Client: An arginine on one of the target's helices offers a binder both a positive charge and a long stem to pack against. The target is a MIP18 family-like domain-containing protein from the TACK group, and the binder is a nanobody, numbered sequentially.

Target: MPNFRCVGVGVNREEIKRKVIEALKEVYDPEIPVDVYNLGLVYDINVDDEGNVKVVLGATAPGCPVAYMIVAQAEEAIRRKVPEAKNVQVELDLYRPWDPRRITKEGREKLKALYGYDIVEEMIKRMGLDSDNQQGA

Starting binder: QVQLVESGGGLVQVGGSLRLSCVVSGSKFILGDMGWYRQAPGKRREMVADIIFSVLPSYAGSVKGRFTISRDNAKKTSYLQMNNVKPEDTGVYYCRLPEKGDYWGQGTQVTVSS

Folding the sequences together gives this model.
Amino acid sequence: MPNFRCVGVGVNREEIKRKVIEALKEVYDPEIPVDVYNLGLVYDINVDDEGNVKVVLGATAPGCPVAYMIVAQAEEAIRRKVPEAKNVQVELDLYRPWDPRRITKEGREKLKALYGYDIVEEMIKRMGLDSDNQQGA
Amino acid sequence: QVQLVESGGGLVQVGGSLRLSCVVSGSKFILGDMGWYRQAPGKRREMVADIIFSVLPSYAGSVKGRFTISRDNAKKTSYLQMNNVKPEDTGVYYCRLPEKGDYWGQGTQVTVSS
Repeated sequence: MPNFRCVGVGVNREEIKRKVIEALKEVYDPEIPVDVYNLGLVYDINVDDEGNVKVVLGATAPGCPVAYMIVAQAEEAIRRKVPEAKNVQVELDLYRPWDPRRITKEGREKLKALYGYDIVEEMIKRMGLDSDNQQGA
Repeated sequence: QVQLVESGGGLVQVGGSLRLSCVVSGSKFILGDMGWYRQAPGKRREMVADIIFSVLPSYAGSVKGRFTISRDNAKKTSYLQMNNVKPEDTGVYYCRLPEKGDYWGQGTQVTVSS
């Protein structure tokens, strides 16, 4: 029995990443009742060979104090749902502007139900039309 | 009960600036869309500016580059900064919260004088 029991359960990076995604789906903006994953705010999830987890989050607006609260909530959710993770680090990337095209299909459906119209389509239009008009000013 | 109260209207000289405020009470949907509309004498009420998703404004062509809509979610307040005002900006300005119920304020008068 020792030869197939001697293969220790190694770090399963794919399973840890899956659990991290499920944890992030429980993290909601306190003002927008859609999770950060479906809002397209999760820019990167890295799991190394040792089970260390690094998550990079974006923000819908630069310098928003709520973004730092969401970072703390994401760390807490991952630690609770992924106890096998060794270190959990969630950081904020303010250099990449948030793009509503990153909103998932599920996120788009949730936002449509909340707002009563396809708000994601309207967001995309405003970002493109406003850029053209800003050049004319 | 949802209430919208505009303030900041008054007399302003052509080329001047004015800031309107709209305070929302009684609403639990803090990040609902918000808008500013105006009605000039003898005209229909028209959209001036709105803001969706808290951060994405849109403007009527006649005010683009001169007016700025913003909001402070903690204060449940929308602002309309009016710069370089023109005589055609004269009218009653209304804020709108188009969540279920479609709420409007009572309006604030802006009068642009030469």

Consultant: All structures and binding effects here are computed, not measured. That arginine, Arg126, forms a salt bridge with the binder's Asp50 in CDR2. The same loop packs against the target's hydrophobic Ile119 and Met123.

Client: What happens to affinity with Leu31 to Phe and Phe53 to Pro? Leu31, in CDR1, grazes the target's Glu31 and Tyr115. Phe53, in CDR2, packs against its Ile32, Thr60, Trp98, Ile119 and Met123.

Consultant: Predicted affinity falls sharply, and no reliable pose emerges. Proline may both vacate that hydrophobic patch and distort the loop, though either mutation could contribute.

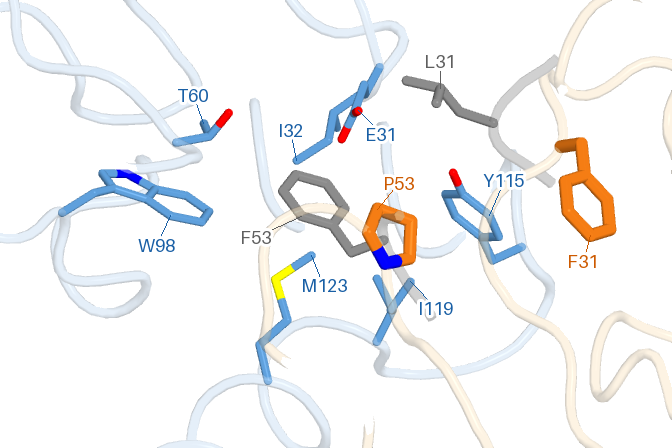
Leu31 to Phe and Phe53 to Pro near the target's Ile32, Tyr115 and Met123, with old side chains gray, new ones orange and target residues blue. Throughout, dashed lines are the polar contacts of just the one model drawn; the description keeps to bonds found in a majority of the models.

Client: Does binding survive Val55 to Ile intact? This CDR2 valine only brushes the target's Ala61.

Consultant: Yes, and it is predicted to improve. Ile55 packs against the target's Thr60, probably thanks to its extra carbon. This becomes the working design.

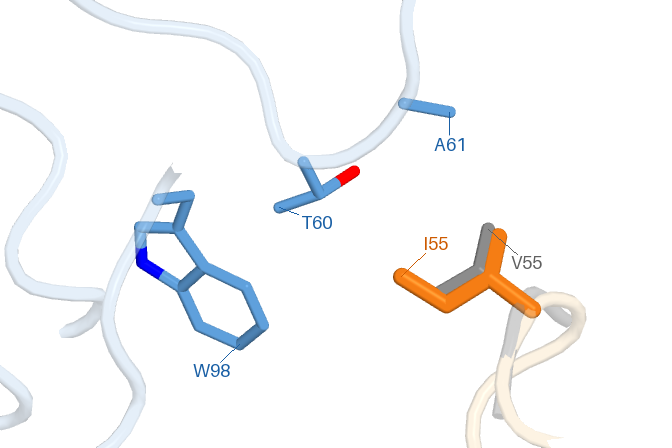
Val55 to Ile beside the target's Thr60, Ala61 and Trp98.

Client: True or false: Leu31 to Met with Phe53 to Met boosts affinity. Leu31 now rests on the target's Tyr115, and Phe53 also reaches its Leu39 and Leu111.

Consultant: False; predicted affinity drops steeply. The pose shifts, Met31 has no lasting contact, and Met53 loses the target's Leu39 and Trp98. A flexible chain may fill this patch less well than a ring.

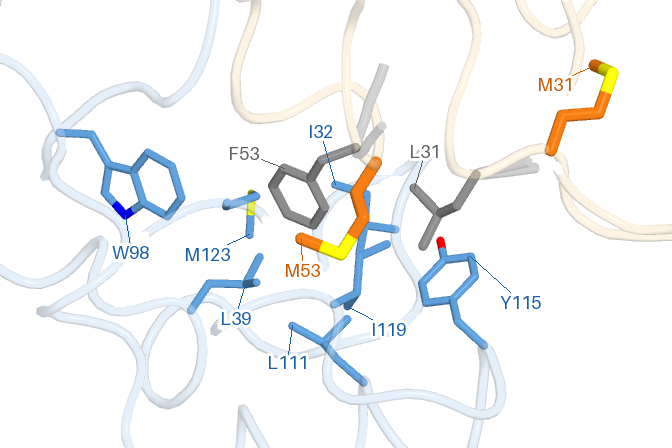
Leu31 to Met and Phe53 to Met near the target's Leu39, Trp98 and Tyr115.

Client: Is a candidate with Asp50 to Tyr and Ile52 to Tyr worse than the working design? Asp50 makes that salt bridge, while Ile52 lies against the target's Ile119, Glu122, Met123 and Arg126.

Consultant: Yes, far worse in the prediction, with no dependable pose. The charge pair is gone, and two large rings may crowd the helix.

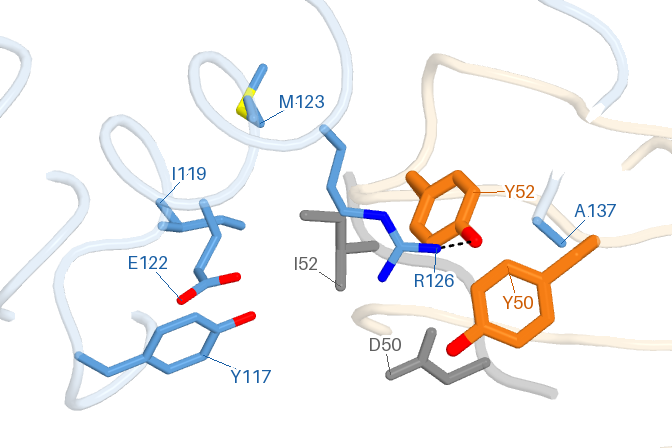
Asp50 to Tyr and Ile52 to Tyr near the target's Glu122, Met123 and Arg126.

Client: Any benefit from Ile30 to Thr with Phe53 to Tyr? Ile30, in CDR1, skims the target's Glu31, and Phe53 occupies the hydrophobic patch.

Consultant: None. The pair is a large predicted liability and gives no trustworthy pose. Burying tyrosine's hydroxyl may be costly, but Thr30 could share the blame.

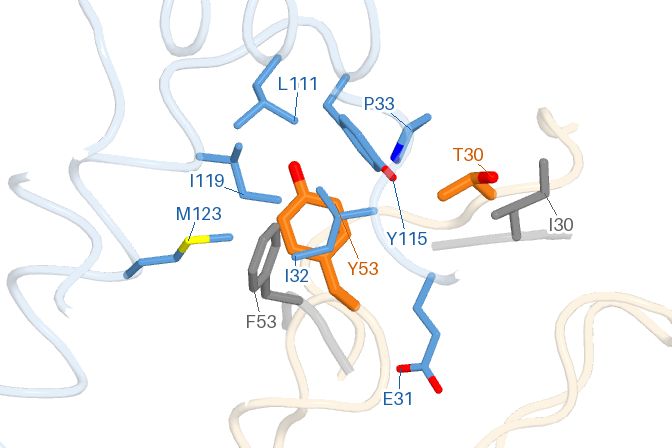
Ile30 to Thr and Phe53 to Tyr near the target's Glu31, Ile32 and Ile119.

Client: What happens with Ile55 to Phe and Ser58 to Gly? These CDR2 residues touch the target's Thr60 and Arg126, respectively.

Consultant: Predicted affinity holds steady, so the working design stays. Phe55 adds the target's Ala61 and Trp98, while Gly58 nearly loses Arg126. Gain and loss may cancel.

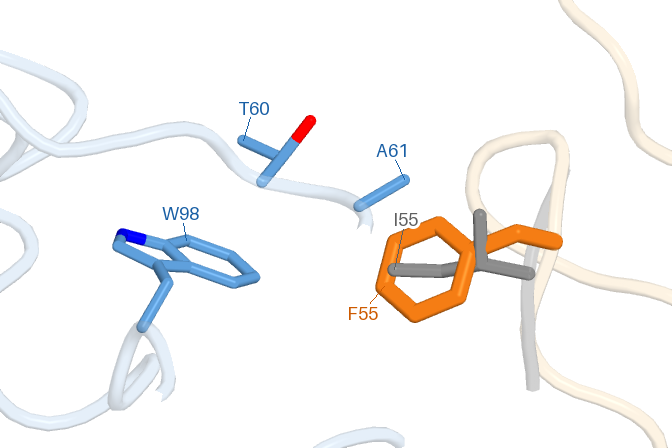
Ile55 to Phe beside the target's Thr60, Ala61 and Trp98.

Client: Does binding survive Leu56 to Phe and Lys100 to Met? Leu56, in CDR2, packs against the target's Met123 and Met127, and its backbone hydrogen-bonds to Arg126. Lys100, in CDR3, hydrogen-bonds to the target's Ala113 backbone and touches Gly116.

Consultant: Yes, intact by prediction, but neither mutation is kept. Phe56 extends to the target's Trp98 and Pro100, while Met100 makes no stable contact. Extra packing perhaps offsets the lost hydrogen bond.

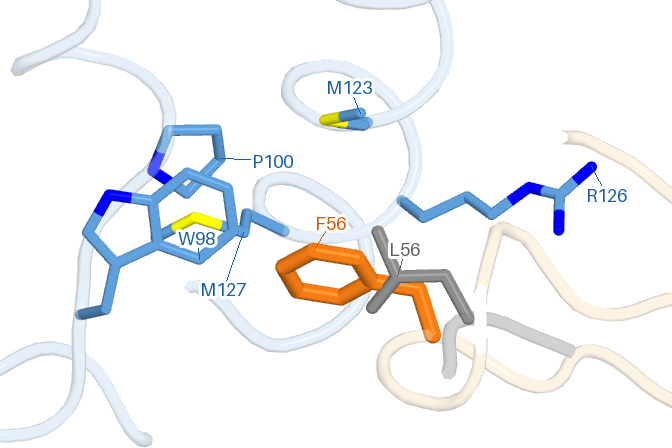
Leu56 to Phe among the target's Trp98, Pro100, Met123 and Met127.

Client: True or false: Leu56 to Val with Pro98 to Arg boosts affinity. Leu56 sits on those two methionines, and the binder's Pro98, in CDR3, has no consistent target contact.

Consultant: True, predicted affinity goes up, and both join the working design. Val56 keeps leucine's contacts and also packs against the target's Arg126, while the binder's Phe53 gains the target's Tyr115. Arg98 has no steady partner, so any contribution from it may be indirect.

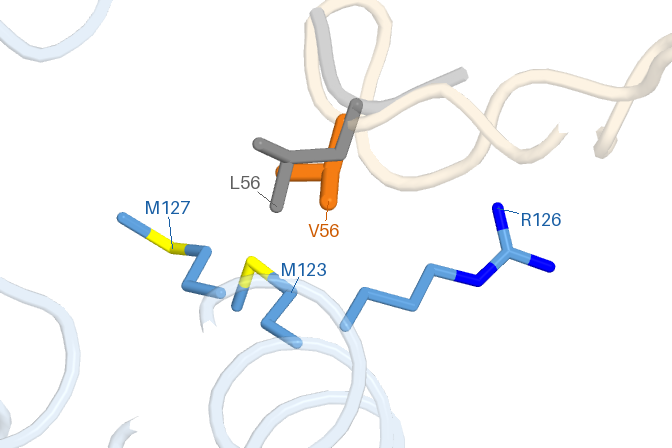
Leu56 to Val beside the target's Met123, Arg126 and Met127.

Client: Is Phe53 to Leu with Ser58 to Glu worse? Phe53 spans the patch from the target's Trp98 to Tyr115, and Ser58 touches its Arg126.

Consultant: Yes, much worse, as modelled. Glu58 forms a salt bridge with Arg126, but Leu53 loses the target's Ile32, Thr60, Trp98 and Leu111. The charge pair apparently cannot replace that packing.

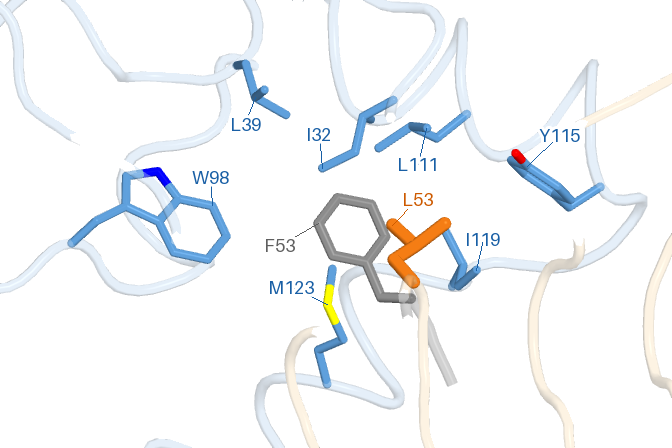
Phe53 to Leu among the target's Ile32, Trp98, Leu111 and Met123.

Client: Any benefit from Ile55 to Val and Val56 to Leu? Ile55 contacts the target's Thr60 and Trp98, and Val56 its Met123, Arg126 and Met127.

Consultant: None; restoring these starting residues is a predicted liability. Val55 hardly reaches Thr60, and Leu56 misses Met123, which suggests looser packing.

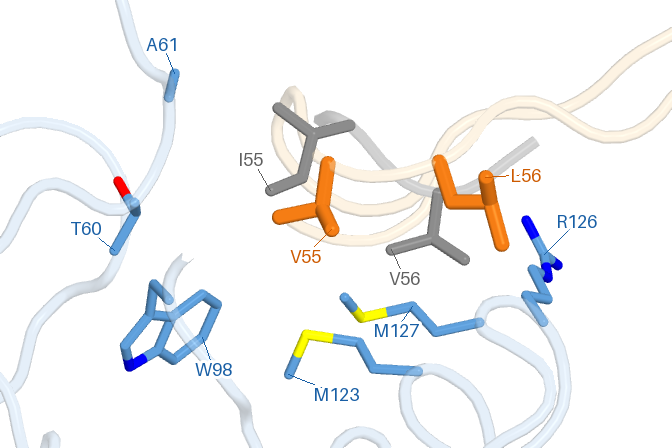
Ile55 to Val and Val56 to Leu near the target's Thr60, Trp98 and Met123.

Client: What happens with Phe53 to Gly alone? The ring's target neighbors include Ile32, Trp98, Tyr115 and Met123.

Consultant: Predicted affinity plunges, with no credible pose. This isolates position 53: glycine presumably leaves the patch empty and the loop floppier.

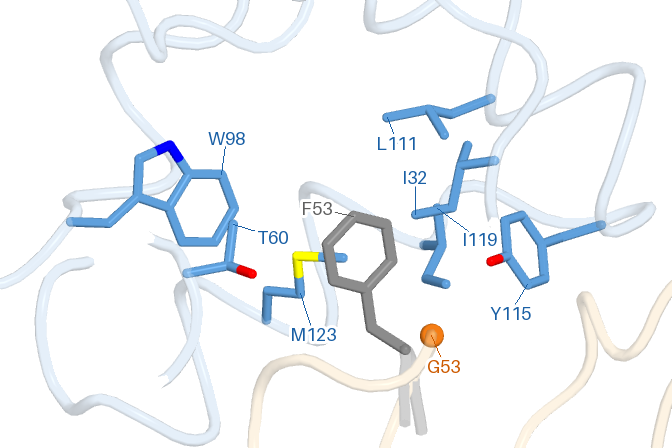
Phe53 to Gly among the target's Ile32, Trp98, Tyr115 and Met123.

Client: Does binding survive Leu31 to Met with Phe53 to Tyr? Leu31 lies against the target's Pro33 and Tyr115, and Phe53 fills the patch.

Consultant: No, it is predicted to weaken. The pose shifts, and Met31 moves to the target's Glu31. Tyr53 hydrogen-bonds to the target's Tyr115 but loses Thr60, Trp98 and Leu111, perhaps because its hydroxyl needs a polar partner.

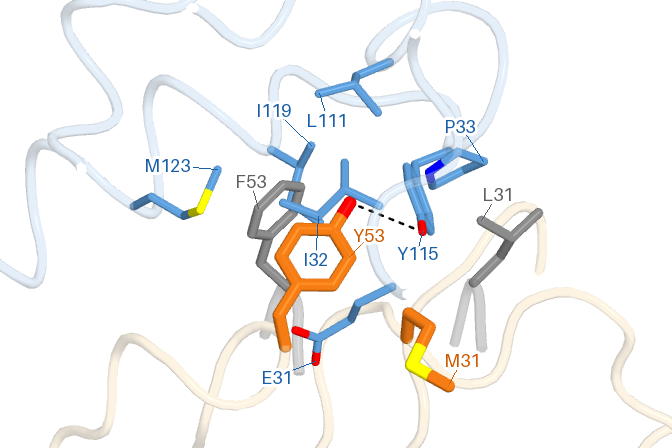
Leu31 to Met and Phe53 to Tyr near the target's Glu31, Pro33 and Tyr115.

Client: True or false: Phe53 to Tyr with Val56 to Ile boosts affinity. Both current residues touch the target's Met123.

Consultant: False; predicted affinity goes far down, and no convincing pose appears. The hydroxyl is again a suspect, though Ile56 may add crowding.

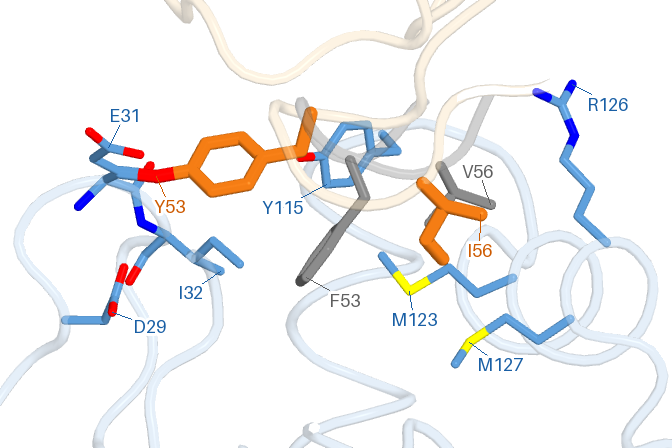
Phe53 to Tyr and Val56 to Ile near the target's Ile32, Met123 and Met127.

Client: Is Ile30 to Arg with Asp33 to Glu worse? Ile30 packs against the target's Glu31, and Asp33, also in CDR1, hydrogen-bonds to its Tyr117.

Consultant: No, it is predicted to be better and becomes the working design. Arg30 hydrogen-bonds to the backbone of the target's Asp29 and Pro30, packs along that loop, and bonds to Tyr115 through its own backbone. Glu33 keeps Tyr117 and adds a salt bridge with Arg126. The pose shifts, drawing the binder's Phe53 away from the target's Trp98 and toward Glu31 and Pro33. Arginine plausibly suits this acidic loop, but the credit cannot be divided.

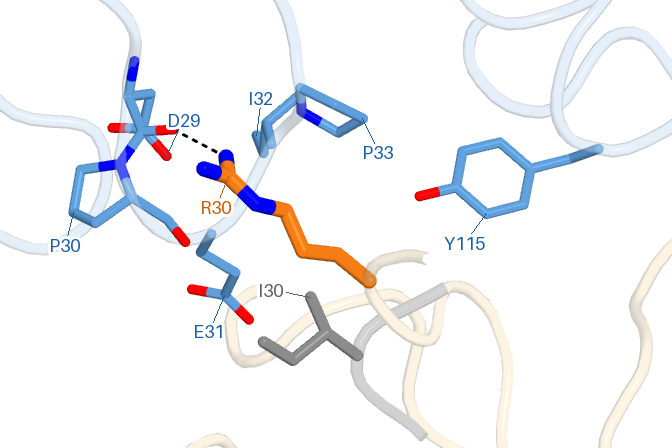
Ile30 to Arg beside the target's Asp29, Pro30, Glu31 and Tyr115.

Client: Any benefit from Ser54 to Asn and Ser58 to Asp? Ser54, in CDR2, now hydrogen-bonds to the target's Glu31, and Ser58 only grazes its Arg126.

Consultant: No predicted benefit or harm, so neither is kept. Asn54 gives up the hydrogen bonding, while Asp58 packs against Arg126 without a salt bridge. The changes may balance.

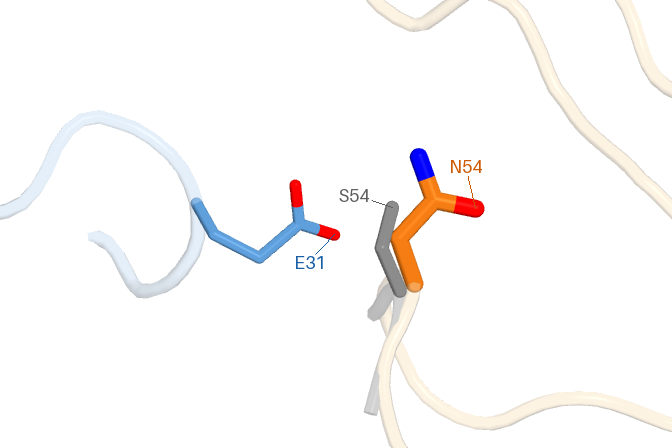
Ser54 to Asn beside the target's Glu31.

Client: What happens with Leu31 to Gly and Gly32 to Asp? Both CDR1 residues brush the target's Tyr115, and Gly32 also its Ile119.

Consultant: Predicted affinity falls a long way. Asp32 packs against both and hydrogen-bonds to the target's Tyr117, yet the binder's Arg30 loses its hold on Asp29 and Pro30. Moving the glycine may reshape CDR1, and a charge beside Ile119 may be costly.

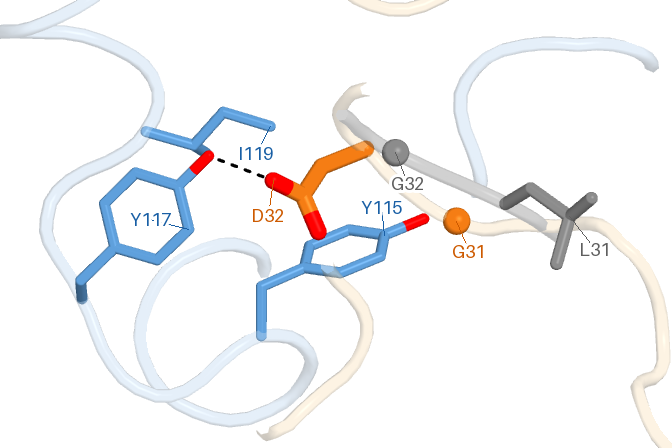
Leu31 to Gly and Gly32 to Asp near the target's Tyr115, Tyr117 and Ile119.

Client: Which design comes out best overall?

Consultant: The one carrying Ile30 to Arg, Asp33 to Glu, Val55 to Ile, Leu56 to Val and Pro98 to Arg. It is predicted to bind far better than the start, with moderate confidence in the interface.

Final binder: QVQLVESGGGLVQVGGSLRLSCVVSGSKFRLGEMGWYRQAPGKRREMVADIIFSIVPSYAGSVKGRFTISRDNAKKTSYLQMNNVKPEDTGVYYCRLREKGDYWGQGTQVTVSS

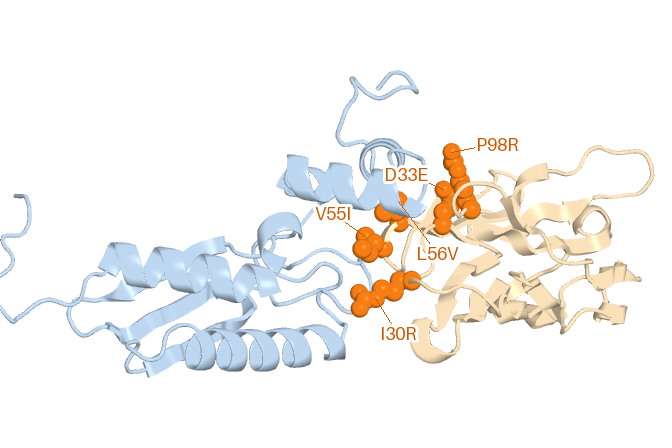
The final complex, with the target pale blue, the binder pale orange and side chains that differ from the start as orange spheres.

Client: So what does this target want?

Consultant: The predictions favor a hydrophobic CDR2 center: Phe53 against the target's Ile32, Tyr115, Ile119 and Met123, flanked by aliphatic Ile52, Ile55 and Val56. Around it, they favor acids at binder positions 33 and 50 for the target's Arg126, and arginine at 30 for its acidic loop. The binder's Lys100 adds a hydrogen bond to the target's Ala113 backbone.

They argue against replacing Phe53, even with tyrosine, although only glycine appears there as a lone mutation. They also disfavor tyrosines together at 50 and 52, and Gly31 paired with Asp32. A new hydrogen bond or salt bridge is no predicted gain in itself when established contacts are lost along the way.